Substitutions in an antibody Fv modelled against a bacterial helix-turn-helix domain protein

Target sequence: MKAARLETSPRLQRVLDYLSDGREHSTLDIVVGASVCAVNSCIAELRANGYHITCRREGDVWLYRLVARAEAA

Starting Fv, numbered sequentially along each chain: VH: QVQLQQSRAELARPGASVKMSCKASGYTFNFGAIQWVKQRPGQALEWIGYIKILSGRTKNNQKFKDKATLTADKSSSTAYMQLSSLTSDDSAVYYCARLYLGNYYWGQGTTLTVSS VL: DIVLTQSPAILSVTPGDSVSLSCRASQSVNDYLHWYQQRSHESPRLLITYASTSASGIPSRFSGNGSGTDFTLNINSVETEDFGMYFCQQTGYDPFTFGGGTKLEIK

In silico complex, binder last:
Amino acid sequence: MKAARLETSPRLQRVLDYLSDGREHSTLDIVVGASVCAVNSCIAELRANGYHITCRREGDVWLYRLVARAEAA
Amino acid sequence: QVQLQQSRAELARPGASVKMSCKASGYTFNFGAIQWVKQRPGQALEWIGYIKILSGRTKNNQKFKDKATLTADKSSSTAYMQLSSLTSDDSAVYYCARLYLGNYYWGQGTTLTVSS
Amino acid sequence: DIVLTQSPAILSVTPGDSVSLSCRASQSVNDYLHWYQQRSHESPRLLITYASTSASGIPSRFSGNGSGTDFTLNINSVETEDFGMYFCQQTGYDPFTFGGGTKLEIK
Repeated sequence: MKAARLETSPRLQRVLDYLSDGREHSTLDIVVGASVCAVNSCIAELRANGYHITCRREGDVWLYRLVARAEAA
Repeated sequence: QVQLQQSRAELARPGASVKMSCKASGYTFNFGAIQWVKQRPGQALEWIGYIKILSGRTKNNQKFKDKATLTADKSSSTAYMQLSSLTSDDSAVYYCARLYLGNYYWGQGTTLTVSS
Repeated sequence: DIVLTQSPAILSVTPGDSVSLSCRASQSVNDYLHWYQQRSHESPRLLITYASTSASGIPSRFSGNGSGTDFTLNINSVETEDFGMYFCQQTGYDPFTFGGGTKLEIK
């Protein structure tokens, strides 16, 4: 999968904006809060754009959290 | 490289309003959030709120709901905080800081003095 | 509001000593606990985020541990530039809150 560039992807921008409080958000929270359908794809593409987003499971719910932006090597 | 440059010290009368600025450089301003923090001498830091730059959505500490208004101008990469109905309790140093975890950068602070 | 209690209020040490600073939350904040350093007349600087993750560019002598209510910032072999104030912040619940700080000073 090729990742879209953040600067030209309104959906990636909406997801990034939604996660920018640094808190955990469920898949459903992101669907509703960022108006996107394919959350897993958005997260994968944001990671490819250098964003460190953690994922953990609590019960049957997956929780995502923006932690950092990767520094240049 | 990342810098948050805050506006100069302010002197204000009680009852007035003041608008402070926080100009960002060295990163893409639109894809982040800016928080604002109050620090009075000898007191703990107090969180005022944050603004998510892209959407303009804010979250304010309820204590500051009617005191502080957070805005941003994407074209100038500048966040603003307006404090209204000033009292002596508003005299403090105010910081802006980027809310990206891992590399939070803080501005140098803006001192507000409210005197009658 | 979640109260963060930092102890001790003042910690006097000689360069080269290793120290631990405590931050206790009034209720669980999971790992939403961040540590800042503030030198005299300077802005805060992030040291540790999410209880144990080092911020970029922070010397390895700084480390954090804990979860829930009890958190510790460790400084191994204190250097002269480390003296100043240290604050914890929780971001798990609104409003975000800060601890009262620990002053690290030269003995």

All structures and effects of sequence changes described here are computed, not measured.

The first mutant has lysine in place of heavy Leu54 and glutamate in place of light Tyr32, and is expected to reduce affinity. Leu54 lies against target Gln13 and Asp17, while Tyr32 touches target Arg23 and Arg65 and hydrogen-bonds to the Glu24 backbone. The new charges look complementary, yet no reliable complex emerges, perhaps because packing is sacrificed.

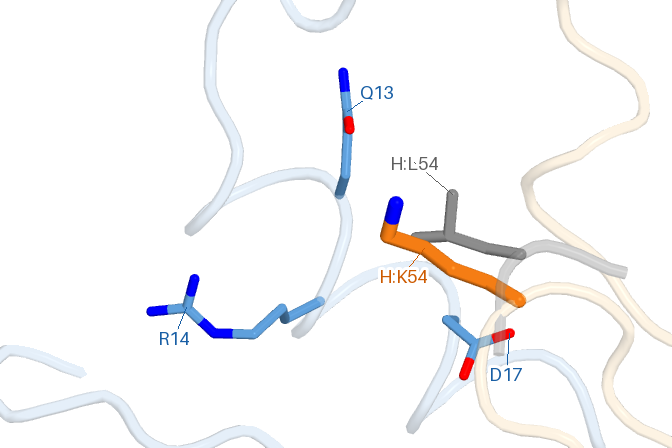
Lysine in place of heavy Leu54 near target Gln13, Arg14 and Asp17, with the old side chain gray, the new one orange and target residues blue. In every panel, a dashed line is a polar contact in that particular model; the text counts only contacts that most of the models share.

With arginine in place of light Ser56 and glutamate in place of light Tyr93, predicted affinity is essentially unchanged. Arg56 of the light chain reaches target Ala70 and Glu71, and Glu93, like the tyrosine, only grazes target Arg23. Neither is kept.

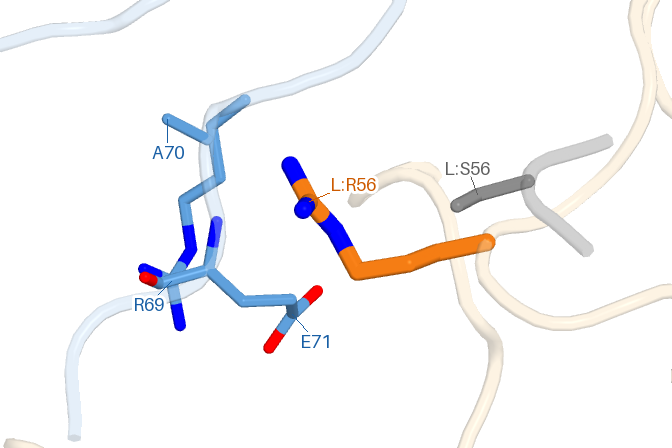
Arginine in place of light Ser56, with target Arg69, Ala70 and Glu71.

Arginine in place of heavy Tyr100, together with threonine in place of light Tyr50, is disfavored by the calculation. Tyr100 rests on target Tyr51 and Leu66; Tyr50 covers target Arg65 and Val67 and bonds to the Gly22 backbone. Without the two rings, the binding mode is uncertain.

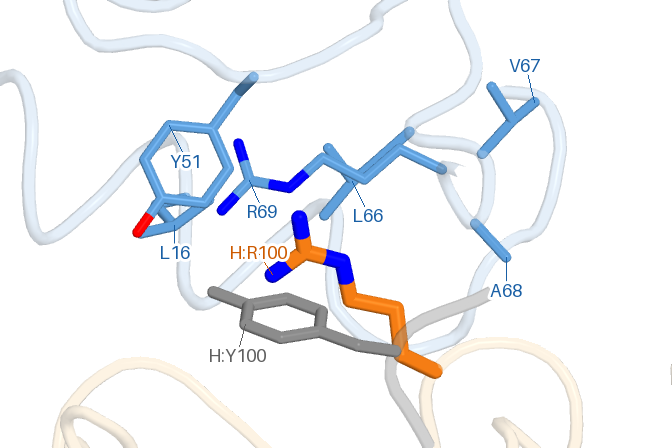
Arginine in place of heavy Tyr100, with target Tyr51 and Leu66.

Glutamate in place of light Tyr50 and tyrosine in place of light Asp94 are predicted to diminish binding. The pair removes Tyr50's ring and Asp94's salt bridge to target Arg23, and the model finds no convincing arrangement. Either loss could be responsible.

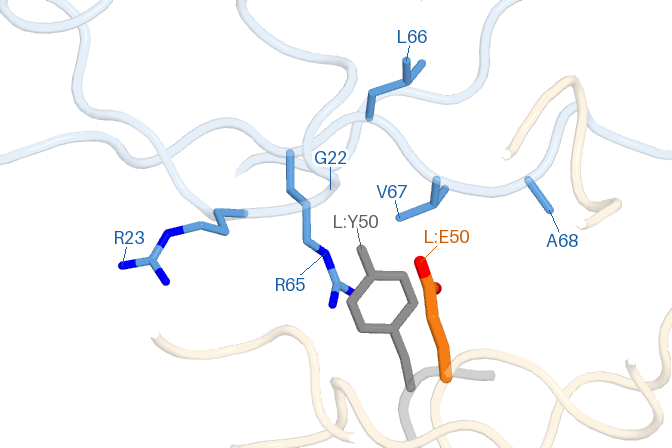
Glutamate in place of light Tyr50, with target Gly22, Arg65 and Val67.

With serine in place of heavy Leu54 and tyrosine in place of heavy Ser55, the modelled interface deteriorates sharply. Both original residues meet target Asp17, the leucine by packing and the serine by a hydrogen bond. The Fv cannot be placed dependably, possibly because the exchanged sizes fit this helix poorly.

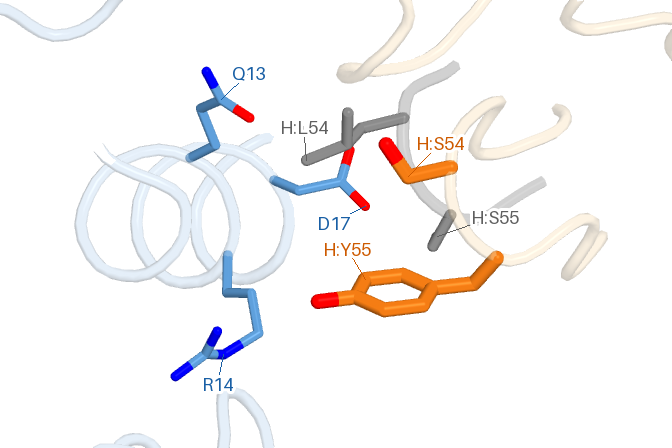
Serine in place of heavy Leu54 and tyrosine in place of heavy Ser55, with target Gln13 and Asp17.

Asparagine in place of heavy Tyr50 plus aspartate in place of light Gly92 is expected to reduce affinity. The original residues merely brush target Asp21 and Arg23, respectively, so their contacts do not explain why the predicted complex becomes unreliable.

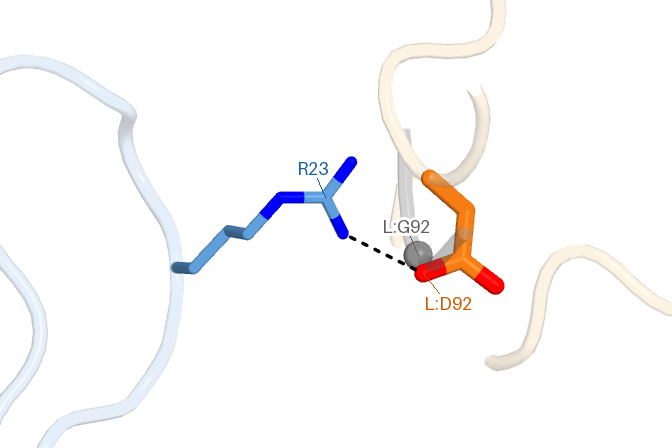
Aspartate in place of light Gly92, with target Arg23.

Leucine in place of heavy Asn103 leaves the calculation indifferent. Neither residue makes consistent contact with the target, and the asparagine stays.

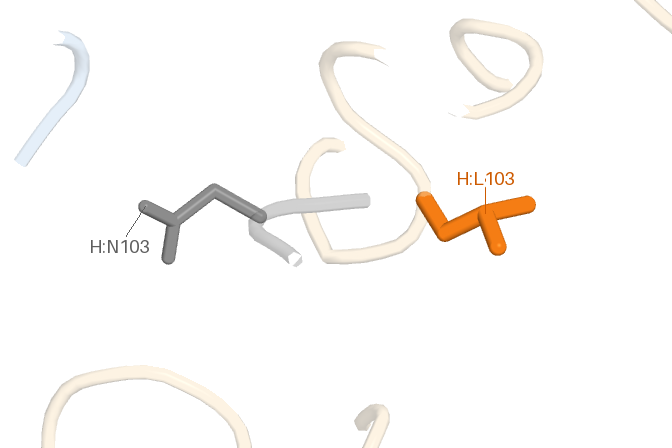
Leucine in place of heavy Asn103, with the old binder overlaid on the new pose and no target residue close enough to draw.

Asparagine in place of light Thr91 makes little predicted difference and is not adopted. Both residues form a backbone hydrogen bond with target Arg23, which probably explains the tolerance.

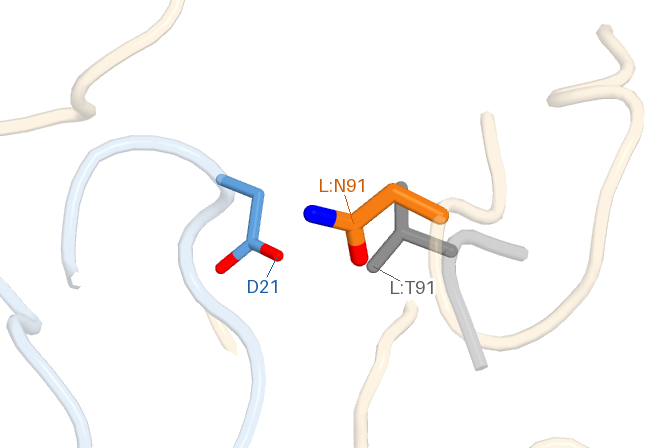
Asparagine in place of light Thr91, with target Asp21.

A mutant with histidine in place of heavy Ser55 and tyrosine in place of light Asp31 is disfavored by the calculation. Rings replace Ser55, which bonds to target Asp17, and Asp31, which pairs with target Arg65. The resulting geometry is too doubtful to separate their effects.

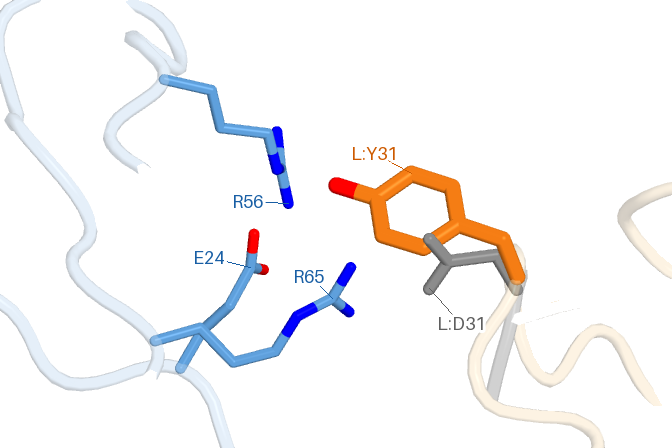
Tyrosine in place of light Asp31, overlaid on the earlier design's pose, with target Glu24, Arg56 and Arg65.

Lysine in place of heavy Tyr100, combined with leucine in place of light Phe96, is predicted to diminish binding. The lysine fails to keep the tyrosine's contacts with target Tyr51 and Leu66, while position 96 stays marginal to target Arg23. A flexible cation may suit that nonpolar patch poorly, although heavy Leu54 also loses touch with target Asp17.

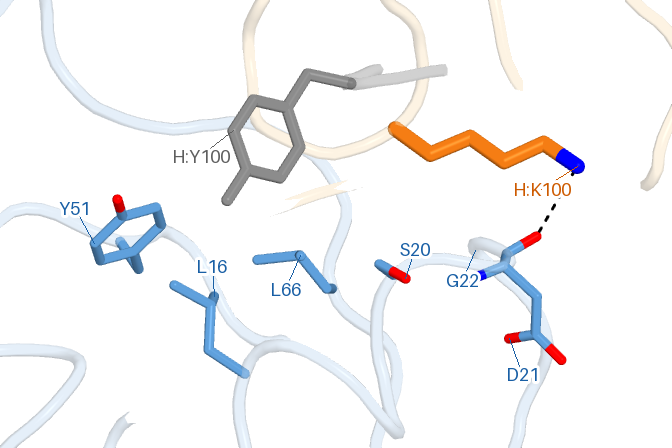
Lysine in place of heavy Tyr100, with target Tyr51 and Leu66.

For histidine in place of heavy Phe31, expected affinity holds about level. The smaller ring keeps target Leu6 and Leu16 but releases Glu7 and Gln13, suggesting that those two contacts matter little. The starting sequence remains the working design.

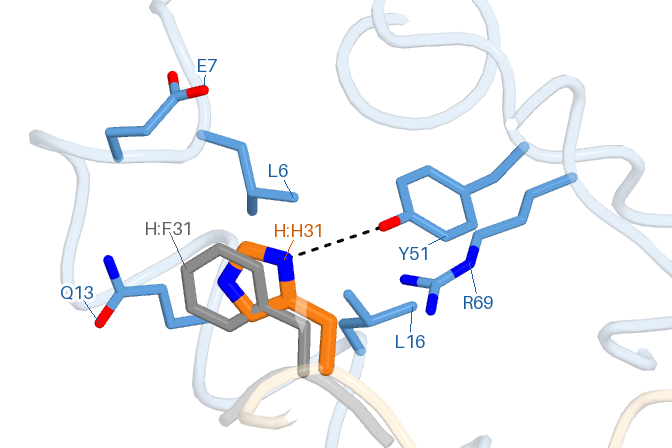
Histidine in place of heavy Phe31, with target Leu6, Glu7, Gln13 and Leu16.

Glutamate in place of heavy Leu101 is expected to enhance affinity, and enters the working design. The leucine's packing on target Gly22 and Val67 gives way to glancing contact with Val67, Ala68 and Arg69, whose positive charge may attract the carboxylate. Heavy Ala33 now meets target Ser20. Heavy Lys52 gains a salt bridge to target Asp21, and heavy Arg57 a bond to the target Gly33 backbone, but both also arise in neutral mutants and are unlikely to explain the gain alone.

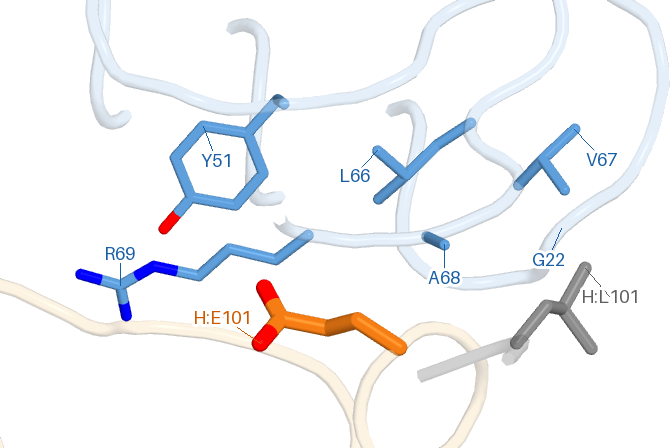
Glutamate in place of heavy Leu101, with target Gly22, Val67 and Arg69.

On this background, with arginine in place of heavy Lys52 and serine in place of heavy Leu54, the modelled interface deteriorates. The Fv shifts, and arginine, despite its matching charge, loses the lysine's bonds to target Asp21 and the Tyr18 backbone. The serine hydrogen-bonds to target Asp17 but gives up packing on Gln13 and Arg14.

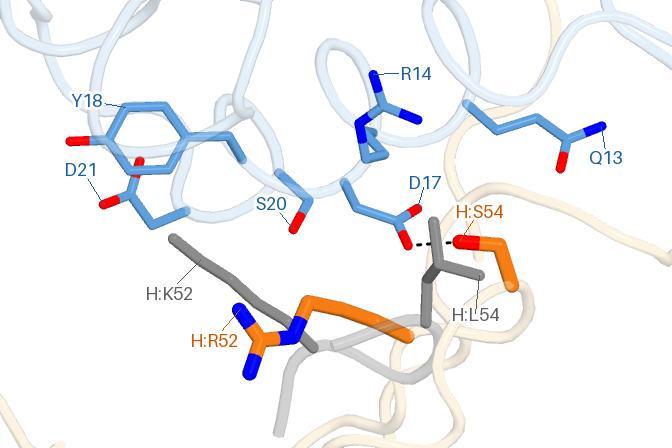
Arginine in place of heavy Lys52 and serine in place of heavy Leu54, with target Gln13, Asp17, Tyr18 and Asp21.

Serine in place of heavy Lys52, on its own, is predicted to diminish binding greatly. It bonds to target Asp17 but no longer reaches Tyr18 or Asp21; the Fv moves, and heavy Ala33, Tyr50 and Leu54 lose contacts too. Lysine's particular reach and charge appear to anchor this region.

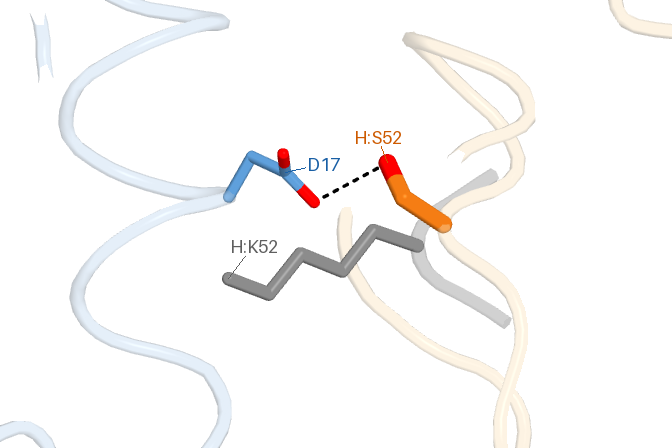
Serine in place of heavy Lys52, with target Asp17 and the old binder overlaid on the new pose.

Lysine in place of light Gly92 with threonine in place of light Asp94 has no clear effect on predicted affinity. The salt bridge to target Arg23 disappears, while position 92 gains a backbone hydrogen bond to it, so the changes may offset each other. Neither is retained.

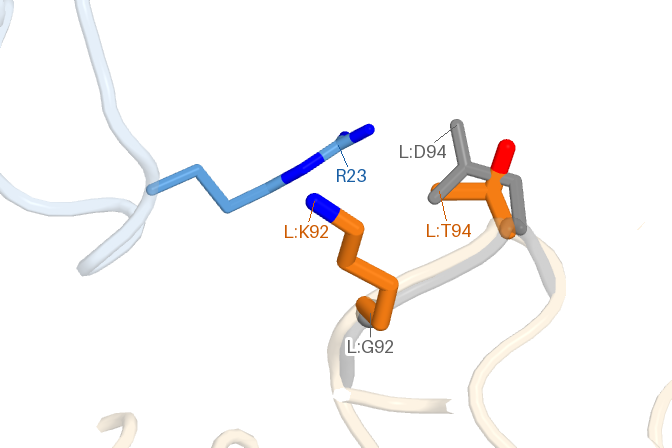
Lysine in place of light Gly92 and threonine in place of light Asp94, with target Arg23.

Isoleucine in place of heavy Phe31 and aspartate in place of light Gly92 are together disfavored by the calculation. The isoleucine adds contacts with target Leu6 and Leu16, and the aspartate makes a backbone bond with target Arg23, but light Tyr32 loses a hydrogen bond to target Arg65. That loss may contribute, though the cause is unclear.

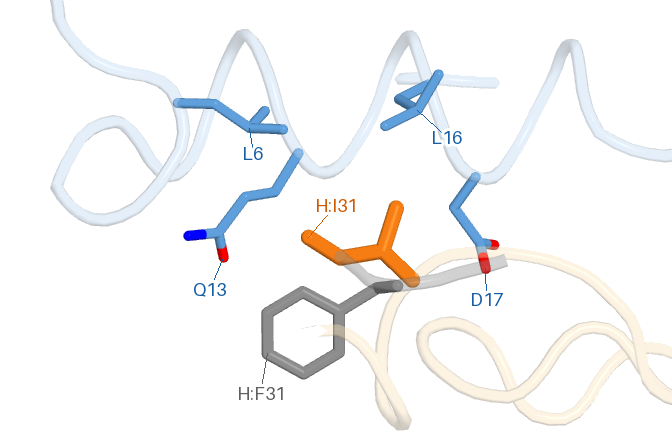
Isoleucine in place of heavy Phe31, with target Leu6, Gln13 and Leu16.

Isoleucine in place of heavy Leu54, paired with arginine in place of light Asn30, is predicted to boost binding, and both join the working design. The isoleucine releases target Arg14 but preserves the Gln13 and Asp17 contacts. Where the asparagine had no stable partner, the arginine forms a salt bridge with target Glu24, despite the like charges of target Arg56 and Arg65 nearby. The bridge plausibly helps, but neither substitution is tested alone.

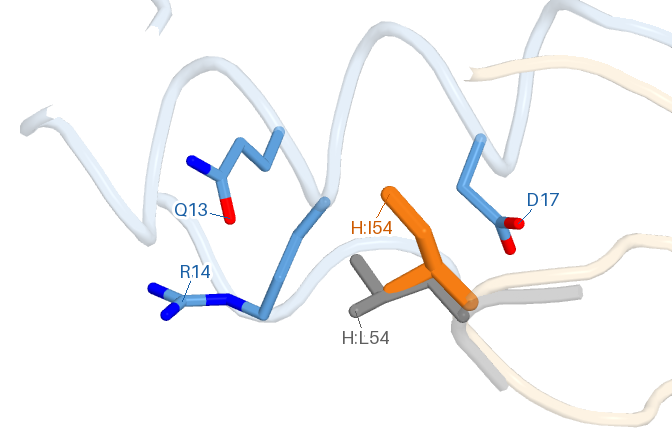
Isoleucine in place of heavy Leu54, with target Gln13, Arg14 and Asp17.

With leucine in place of heavy Arg57 and phenylalanine in place of heavy Leu99, the modelled interface improves, and both are carried forward. Leu57 trades a backbone bond to target Gly33 for packing against Tyr18 and Gly33. Phe99 covers target Gly22 and Val67, whereas the leucine only skimmed Ser20 and Asp21. As the Fv resettles, heavy Phe29 and Gly32 engage target Asp17 and heavy Tyr50 bonds to Asp21, while heavy Ser55 loses a side-chain bond and Tyr100 loses packing. The gain may reflect added nonpolar contact, the repositioning, or both.

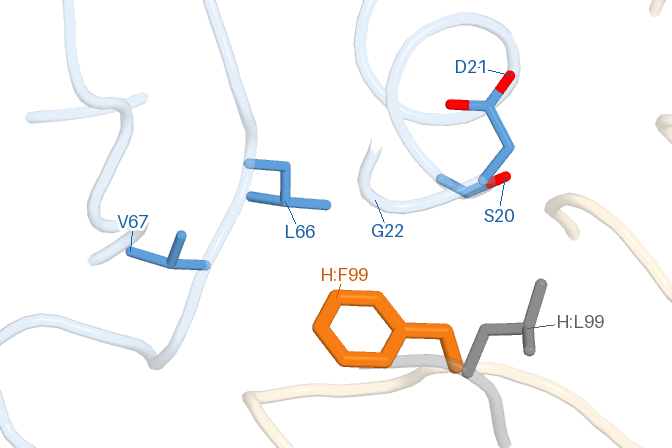
Phenylalanine in place of heavy Leu99, with target Ser20, Asp21, Gly22 and Val67.

The best design carries heavy Ile54, Leu57, Phe99 and Glu101 and light Arg30. The calculation strongly favors it over the starting Fv, although its modelled interface is only moderately certain.

Final sequence: VH: QVQLQQSRAELARPGASVKMSCKASGYTFNFGAIQWVKQRPGQALEWIGYIKIISGLTKNNQKFKDKATLTADKSSSTAYMQLSSLTSDDSAVYYCARFYEGNYYWGQGTTLTVSS VL: DIVLTQSPAILSVTPGDSVSLSCRASQSVRDYLHWYQQRSHESPRLLITYASTSASGIPSRFSGNGSGTDFTLNINSVETEDFGMYFCQQTGYDPFTFGGGTKLEIK

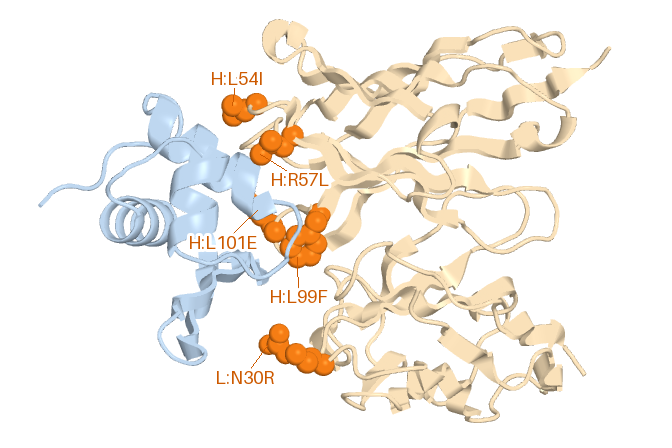
The final complex, with the target pale blue, the binder pale orange and the side chains that differ from the start as orange spheres.

The predictions favor heavy Lys52 against target Asp21 and Tyr18, with neighboring backbone bonds to Asp17. They favor nonpolar heavy side chains at 29 against target Leu6 and Leu16, at 54 against Gln13, at 57 against Tyr18, and at 99 over Gly22 and Val67. Complementary charges complete the final model: heavy Glu101 pairs with target Arg69, and light Arg30, Asp31 and Asp94 with target Glu24, Arg65 and Arg23, respectively, although the last pairing seems replaceable. Light Tyr32 and Tyr50 supply both rings and hydrogen bonds around target Arg65 and the Gly22–Glu24 loop.

The clearest change to avoid is shortening heavy Lys52 to serine. On the weaker evidence of paired substitutions, the predictions also discourage replacing those light tyrosines, or introducing arginine at heavy 52, serine or lysine at heavy 54, rings at heavy 55, cations at heavy 100 or aspartate at light 92.